How does a binder cover a greasy patch of protein surface while satisfying the charged and polar groups around it? The target here, a BON domain-containing protein from a Dehalococcoidia bacterium, poses that problem with tryptophan, methionine and leucine side chains set among aspartates and asparagines. The binder is a nanobody. All structures and effects on binding described here are computed predictions, with no experiment behind them.

Target sequence: MLEVEIRVMGHVNRDWSNMFGDLAITHKMDGSTTLSGSVRDQSELRGVLSALADLGLDLISVNTKTKSNANILHEGGD

Starting nanobody: EVQLVESGGGLVQPGGSLRLSCTTSTSLFNINLVGWYRQAPGKQRELVASILRSGRSGYADSMKGRFTISRDNARNTVFLEMNNLTTEDTAVYYCNAVRPGPGNYLESYWGQGTQVTVSS

Predicted starting complex, target first:
Amino acid sequence: MLEVEIRVMGHVNRDWSNMFGDLAITHKMDGSTTLSGSVRDQSELRGVLSALADLGLDLISVNTKTKSNANILHEGGD
Amino acid sequence: EVQLVESGGGLVQPGGSLRLSCTTSTSLFNINLVGWYRQAPGKQRELVASILRSGRSGYADSMKGRFTISRDNARNTVFLEMNNLTTEDTAVYYCNAVRPGPGNYLESYWGQGTQVTVSS
Repeated sequence: MLEVEIRVMGHVNRDWSNMFGDLAITHKMDGSTTLSGSVRDQSELRGVLSALADLGLDLISVNTKTKSNANILHEGGD
Repeated sequence: EVQLVESGGGLVQPGGSLRLSCTTSTSLFNINLVGWYRQAPGKQRELVASILRSGRSGYADSMKGRFTISRDNARNTVFLEMNNLTTEDTAVYYCNAVRPGPGNYLESYWGQGTQVTVSS
């Protein structure tokens, strides 16, 4: 499992979540959208990013961590 | 402006099938997402299926295995094939097209809807 947080500029309709890995969709007051949760692997992450690109929204950021990264407690810990 | 025309609705018996069509007034290459929604009497409009310009599709959980969304770019048409219909599927079905507008705004266009009635 890969924990992800993806931010795009614009409004992603929550109805579309199953095209975006069933990630939780949070709309921010600055007009951006955060998609967060777990995907199986890098391939699913790339599929979600491709789907967001198809929608035509600007990508702001992508942050990922694995279970191993979360347990190592390097820069920012959980 | 994008105009959408739905067709293919009608009366069908339980267990039956229908194919809905949504024809767009502009090239589907300029439309990033097309969705089929439905609204039953007294209920909120809900997504049934959606398809991206790339052909990637998604379905509401309750529709999986019964409904198929597809696109024919040459005819500017998106289809919804509905199989094994039940009375719970009775609703007005709407086509929705989404494309980029100014800035990071997504423009959304709706058709007038087509009635599907599942009744014996």

Residues are numbered sequentially along each chain, without an antibody numbering scheme. The starting nanobody is the first working design, and mutations are carried forward only when they improve the prediction.

The first design combines L33F in CDR1 with L106I in CDR3. Both leucines rest against the target's Trp16 and Leu55, with Leu33 also reaching its Met19 and Leu106 its Leu57. The pair is predicted to weaken binding greatly. No reliable complex emerges, so the cause is uncertain, but a bulky ring or a shifted branch point may fit this surface poorly despite being nonpolar.

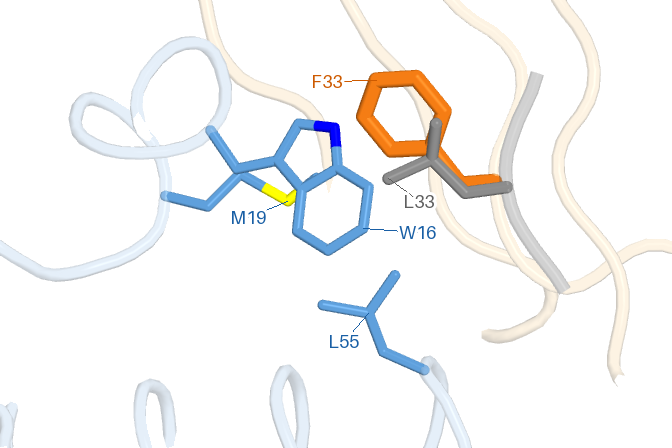
L33F is shown with the old side chain in gray, the new one in orange, and target Trp16, Met19 and Leu55 in blue. Dashes in these pictures mark polar contacts in a single prediction; only those that persist from model to model count as bonds in the text.

In CDR2, S50R and R53H replace residues that graze target Met19 and Asp54, respectively, while Y59N replaces one whose backbone hydrogen-bonds to target Asn18. Predicted binding weakens sharply, and the nanobody cannot be placed with confidence. Crowding by the long arginine is one possible cause.

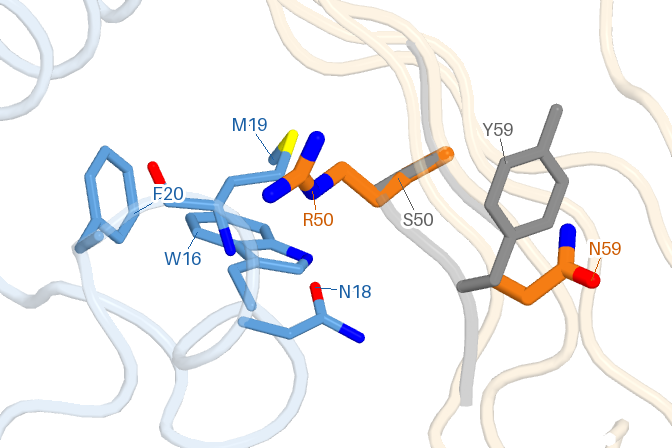
S50R and Y59N are overlaid on the earlier pose, near target Trp16, Asn18, Met19 and Phe20.

S108Q changes a CDR3 serine that has no lasting contact with the target. Binding is predicted to stay about the same, and the serine is retained. The glutamine just reaches target Asn13 and Trp16, apparently too lightly to matter.

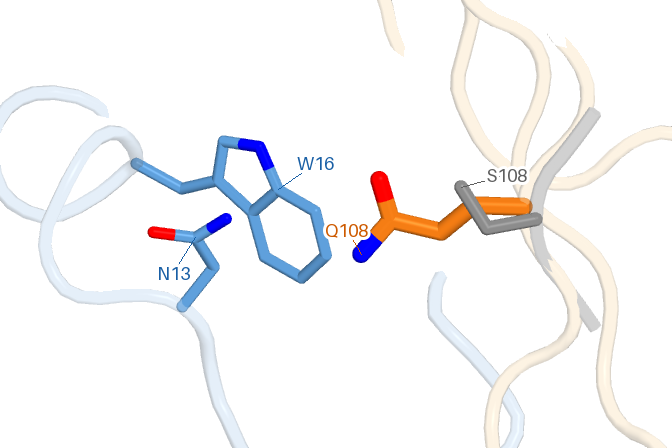
S108Q is shown beside target Asn13 and Trp16.

V98A and L106F alter two CDR3 residues that both lie against target Trp16, the leucine also meeting target Leu55 and Leu57. Together they are predicted to strengthen binding, and both enter the working design. The new side chains keep the same partners. Nearby, binder Asn104 gains contact with target Gly10 and a backbone-to-backbone hydrogen bond with target His11, against which binder Tyr105 now rests. A larger ring paired with a smaller neighbor may let the loop settle closer.

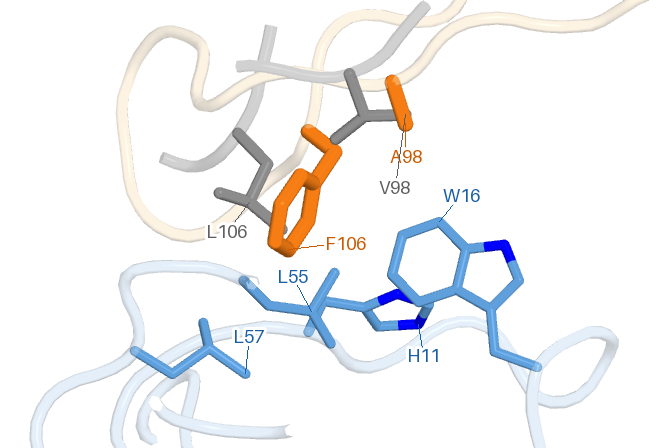
V98A and L106F appear with target His11, Trp16, Leu55 and Leu57.

The next design pairs L33K, at the leucine touching target Trp16 and Leu55, with S57R, at a CDR2 serine that skims target Met19. This is predicted to weaken binding severely, leaving no dependable pose. Burying a lysine's charge against nonpolar side chains would be costly, although the arginine may also contribute.

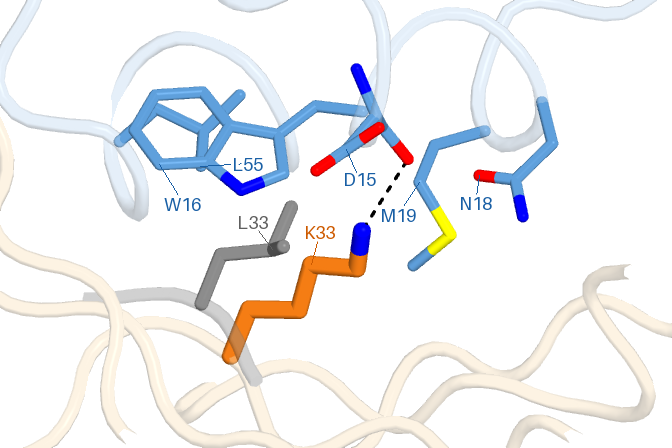
L33K is shown among target Asp15, Trp16, Asn18, Met19 and Leu55.

L52F enlarges a CDR2 residue nestled among target Met19, Ala51, Asp54 and Leu55, while F106V shrinks the one covering target Trp16, Leu55 and Leu57. A large weakening of binding is predicted, with no trustworthy arrangement of the partners. The first mutation may overfill its space while the second leaves a gap.

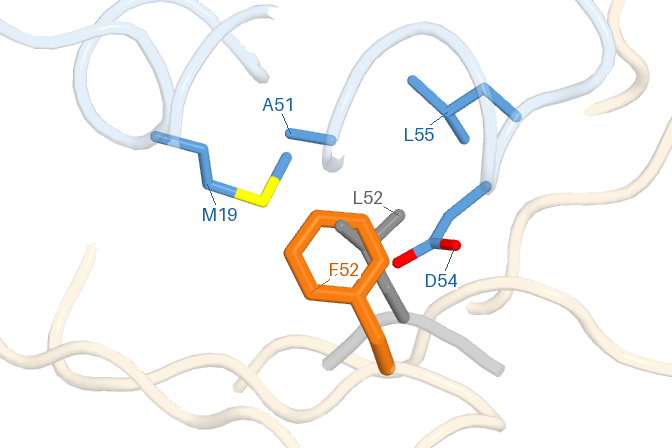
L52F appears with target Met19, Ala51, Asp54 and Leu55.

N32K, Y59S and Y105S span all three CDRs. Binder Asn32 touches target Leu55 and hydrogen-bonds to the backbone there and at Asp54, while the two tyrosines meet target Asn18 and His11, respectively. The combination is predicted to weaken binding. Lys32 still touches the leucine but loses the hydrogen bonds, Ser105 lets go of the histidine, and binder Asp61 approaches the like-charged target Asp22. Any of these could be costly. Ser59 keeps its backbone bond, which evidently does not need the ring.

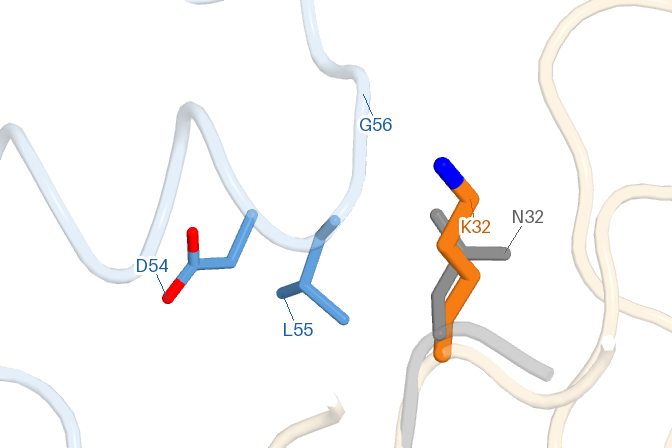
N32K is shown beside target Asp54, Leu55 and Gly56.

G58A adds a methyl group to a CDR2 glycine in faint contact with target Asn18 and Met19. The mutation is predicted to strengthen binding and joins the working design. Alanine sits firmly against both residues, probably filling a small gap. The gain comes even though binder Asn32 loses its hydrogen bond to the backbone of target Asp54.

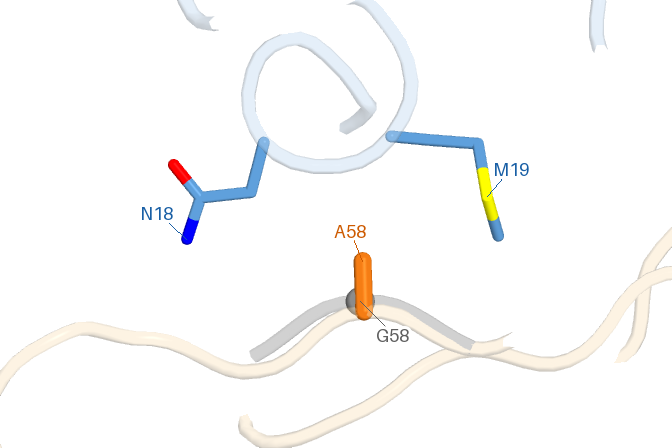
G58A appears with target Asn18 and Met19.

A58V enlarges that same side chain, and Y105D puts an acid in place of the ring on target His11. Binding is predicted to weaken. Val58 keeps the alanine's partners, but Asp105 scarcely reaches the histidine. Binder Tyr37 and Arg53 lose hydrogen bonds to target Asp15 and Asp54, respectively, although binder Asn32 regains its own. The branched valine may nudge the interface out of position, or the missing ring may be responsible.

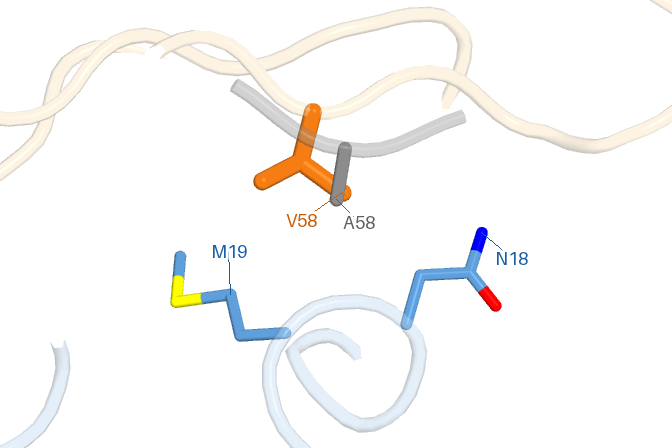
A58V is shown against target Asn18 and Met19.

Another design combines S57T, Y105L and S108Q. Of the original residues, Ser57 brushes target Met19, Tyr105 leans on target His11, and Ser108 has no steady partner. Predicted binding is essentially unchanged, so the working design stands. Leucine preserves the histidine contact, which binder Phe106 now shares, while the other two new residues touch only lightly. Position 105 appears not to require an aromatic ring.

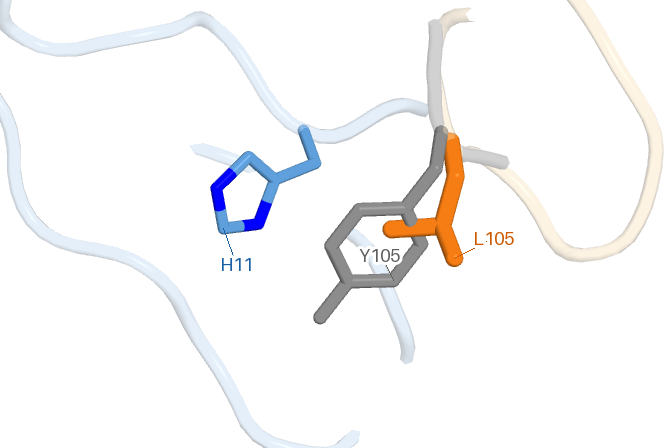
Y105L appears beside target His11.

L52A trims the leucine among target Met19, Ala51, Asp54 and Leu55, and N104G removes the side chain beside target Met9 and Gly10. These mutations are predicted to weaken binding substantially. Ala52 reaches only the aspartate, and Gly104 retains only its backbone bond to target His11. Binder Arg56 leaves target Met19 and Gly47 and forms a salt bridge with target Asp54, which apparently cannot repay the lost packing.

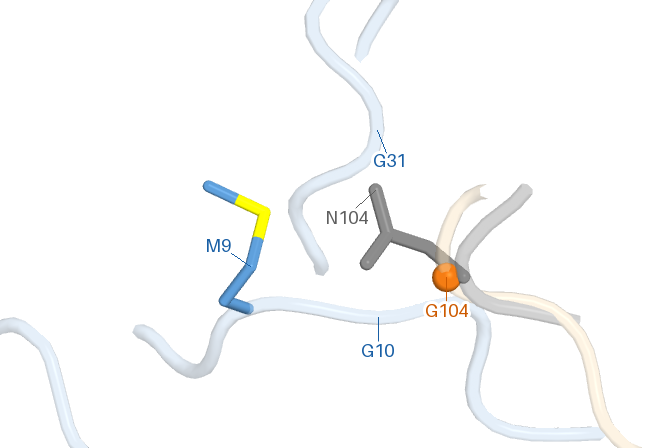
N104G is shown with target Met9, Gly10 and Gly31.

S54E and R56D both fall in CDR2, where the serine hydrogen-bonds to target Asp54 and the arginine lies along target Met19, Gly47 and Ala51. The prediction is for much weaker binding, without a credible pose. Two new carboxylates near the target's aspartate would probably repel it, and the short Asp56 could hardly cover the surface that arginine did.

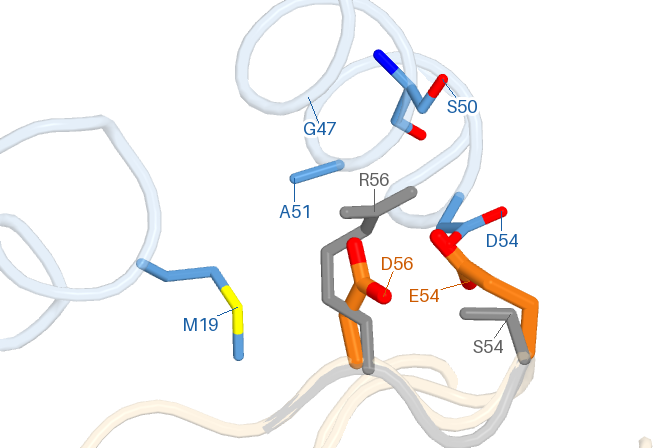
S54E and R56D are overlaid on the earlier pose, with target Met19, Gly47, Ser50, Ala51 and Asp54.

A58G removes the methyl facing target Asn18 and Met19, and Y105E replaces the tyrosine on target His11. This design is predicted to weaken binding. Glutamate maintains the histidine contact, whereas glycine only grazes the methionine. Reopening the gap at position 58 would agree with the earlier G58A result, though the added charge may also count.

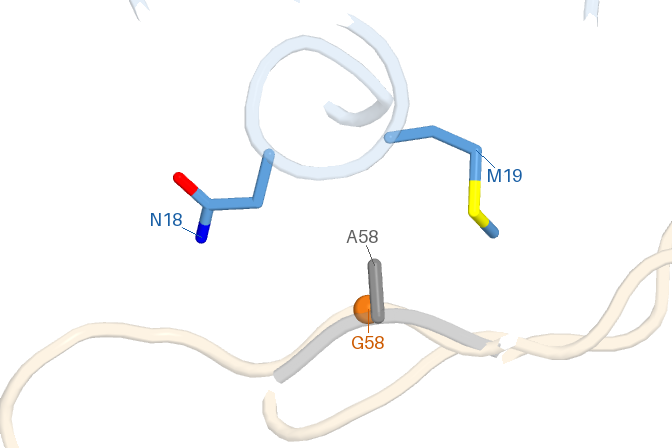
A58G appears with target Asn18 and Met19.

F106L, made alone, restores leucine where the ring meets target Trp16, Leu55 and Leu57. Predicted binding weakens. Leucine touches the same residues, but contacts shift elsewhere: among other changes, binder Leu52 parts from target Leu55 and binder Asn104 from target Gly10. Phenylalanine thus contributes in its own right in this setting, probably by filling the patch more completely.

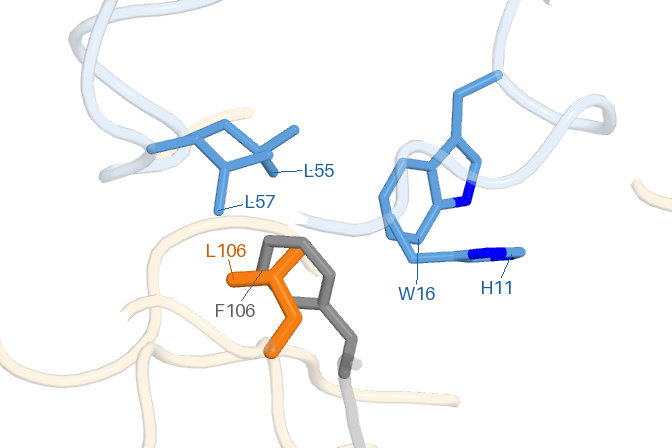
F106L is shown with target His11, Trp16, Leu55 and Leu57.

P100L, G103N and S108Q change three CDR3 residues that lack any steady hold on the target. The set is predicted to strengthen binding and is carried forward. Leu100 now lies against target Gly56 and Leu57, Asn103 remains without a partner, and Gln108 skims target Asn13. Extended nonpolar coverage by the leucine is a plausible explanation, but no design separates it from the other two mutations.

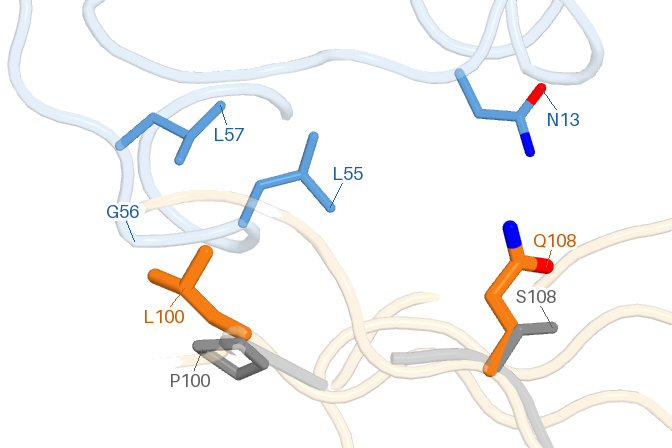
P100L and S108Q appear with target Asn13, Leu55, Gly56 and Leu57.

A58T and F106L replace the alanine on target Asn18 and Met19 and the ring on target Trp16, Leu55 and Leu57. They are predicted to weaken binding greatly. Both positions keep their partners, but framework Tyr37 loses its hydrogen bond to target Asp15, and framework Leu47 loses contact with that aspartate. The same hydrogen bond disappeared in the Val58 design, suggesting that a branched residue here adds to the cost of losing phenylalanine.

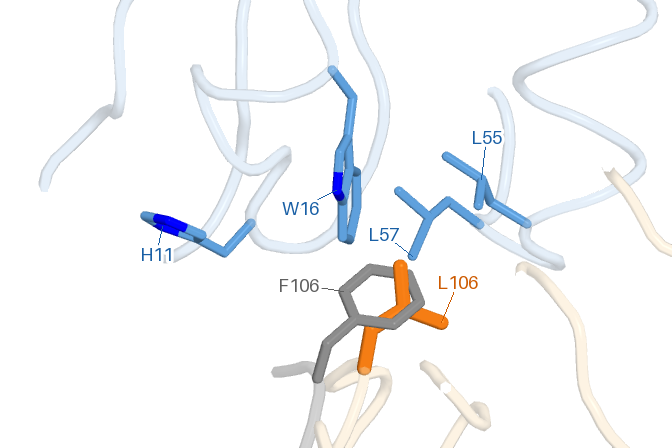
F106L is shown among target His11, Trp16, Leu55 and Leu57.

The best design overall carries G58A, V98A, P100L, G103N, L106F and S108Q. Its interface is modelled with confidence, and it is predicted to bind far more strongly than the starting nanobody.

Final sequence: EVQLVESGGGLVQPGGSLRLSCTTSTSLFNINLVGWYRQAPGKQRELVASILRSGRSAYADSMKGRFTISRDNARNTVFLEMNNLTTEDTAVYYCNAARLGPNNYFEQYWGQGTQVTVSS

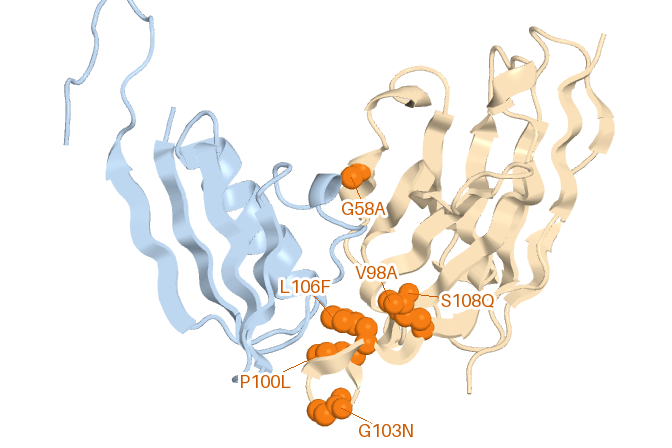
The whole final complex shows the target in pale blue and the nanobody in pale orange, with side chains that differ from the start as orange spheres.

The predictions favor a binder that covers the target's Trp16, Met19, Leu55 and Leu57 with closely fitted nonpolar side chains. On the nanobody, that means leucines at 33 and 52, phenylalanine at 106 and alanine at 58. Alanine at 98 and leucine at 100 also belong to this surface, although each arrives only alongside other mutations. Around it, the favored design keeps hydrogen bonds from binder Asn32, Arg53 and Ser54 to the target's Asp54 region, and from binder Tyr37 to target Asp15. The binder's backbone at 59 and 104 bonds to target Asn18 and His11, while its long Arg56 lies over target Met19, Gly47 and Ala51.

With the caution that most were tested in combination, the changes to avoid in the binder are charge or extra bulk at 33, a much larger or smaller residue at 52, acids at 54 and 56, glycine or a branched residue at 58, and a smaller aliphatic side chain in place of the ring at 106.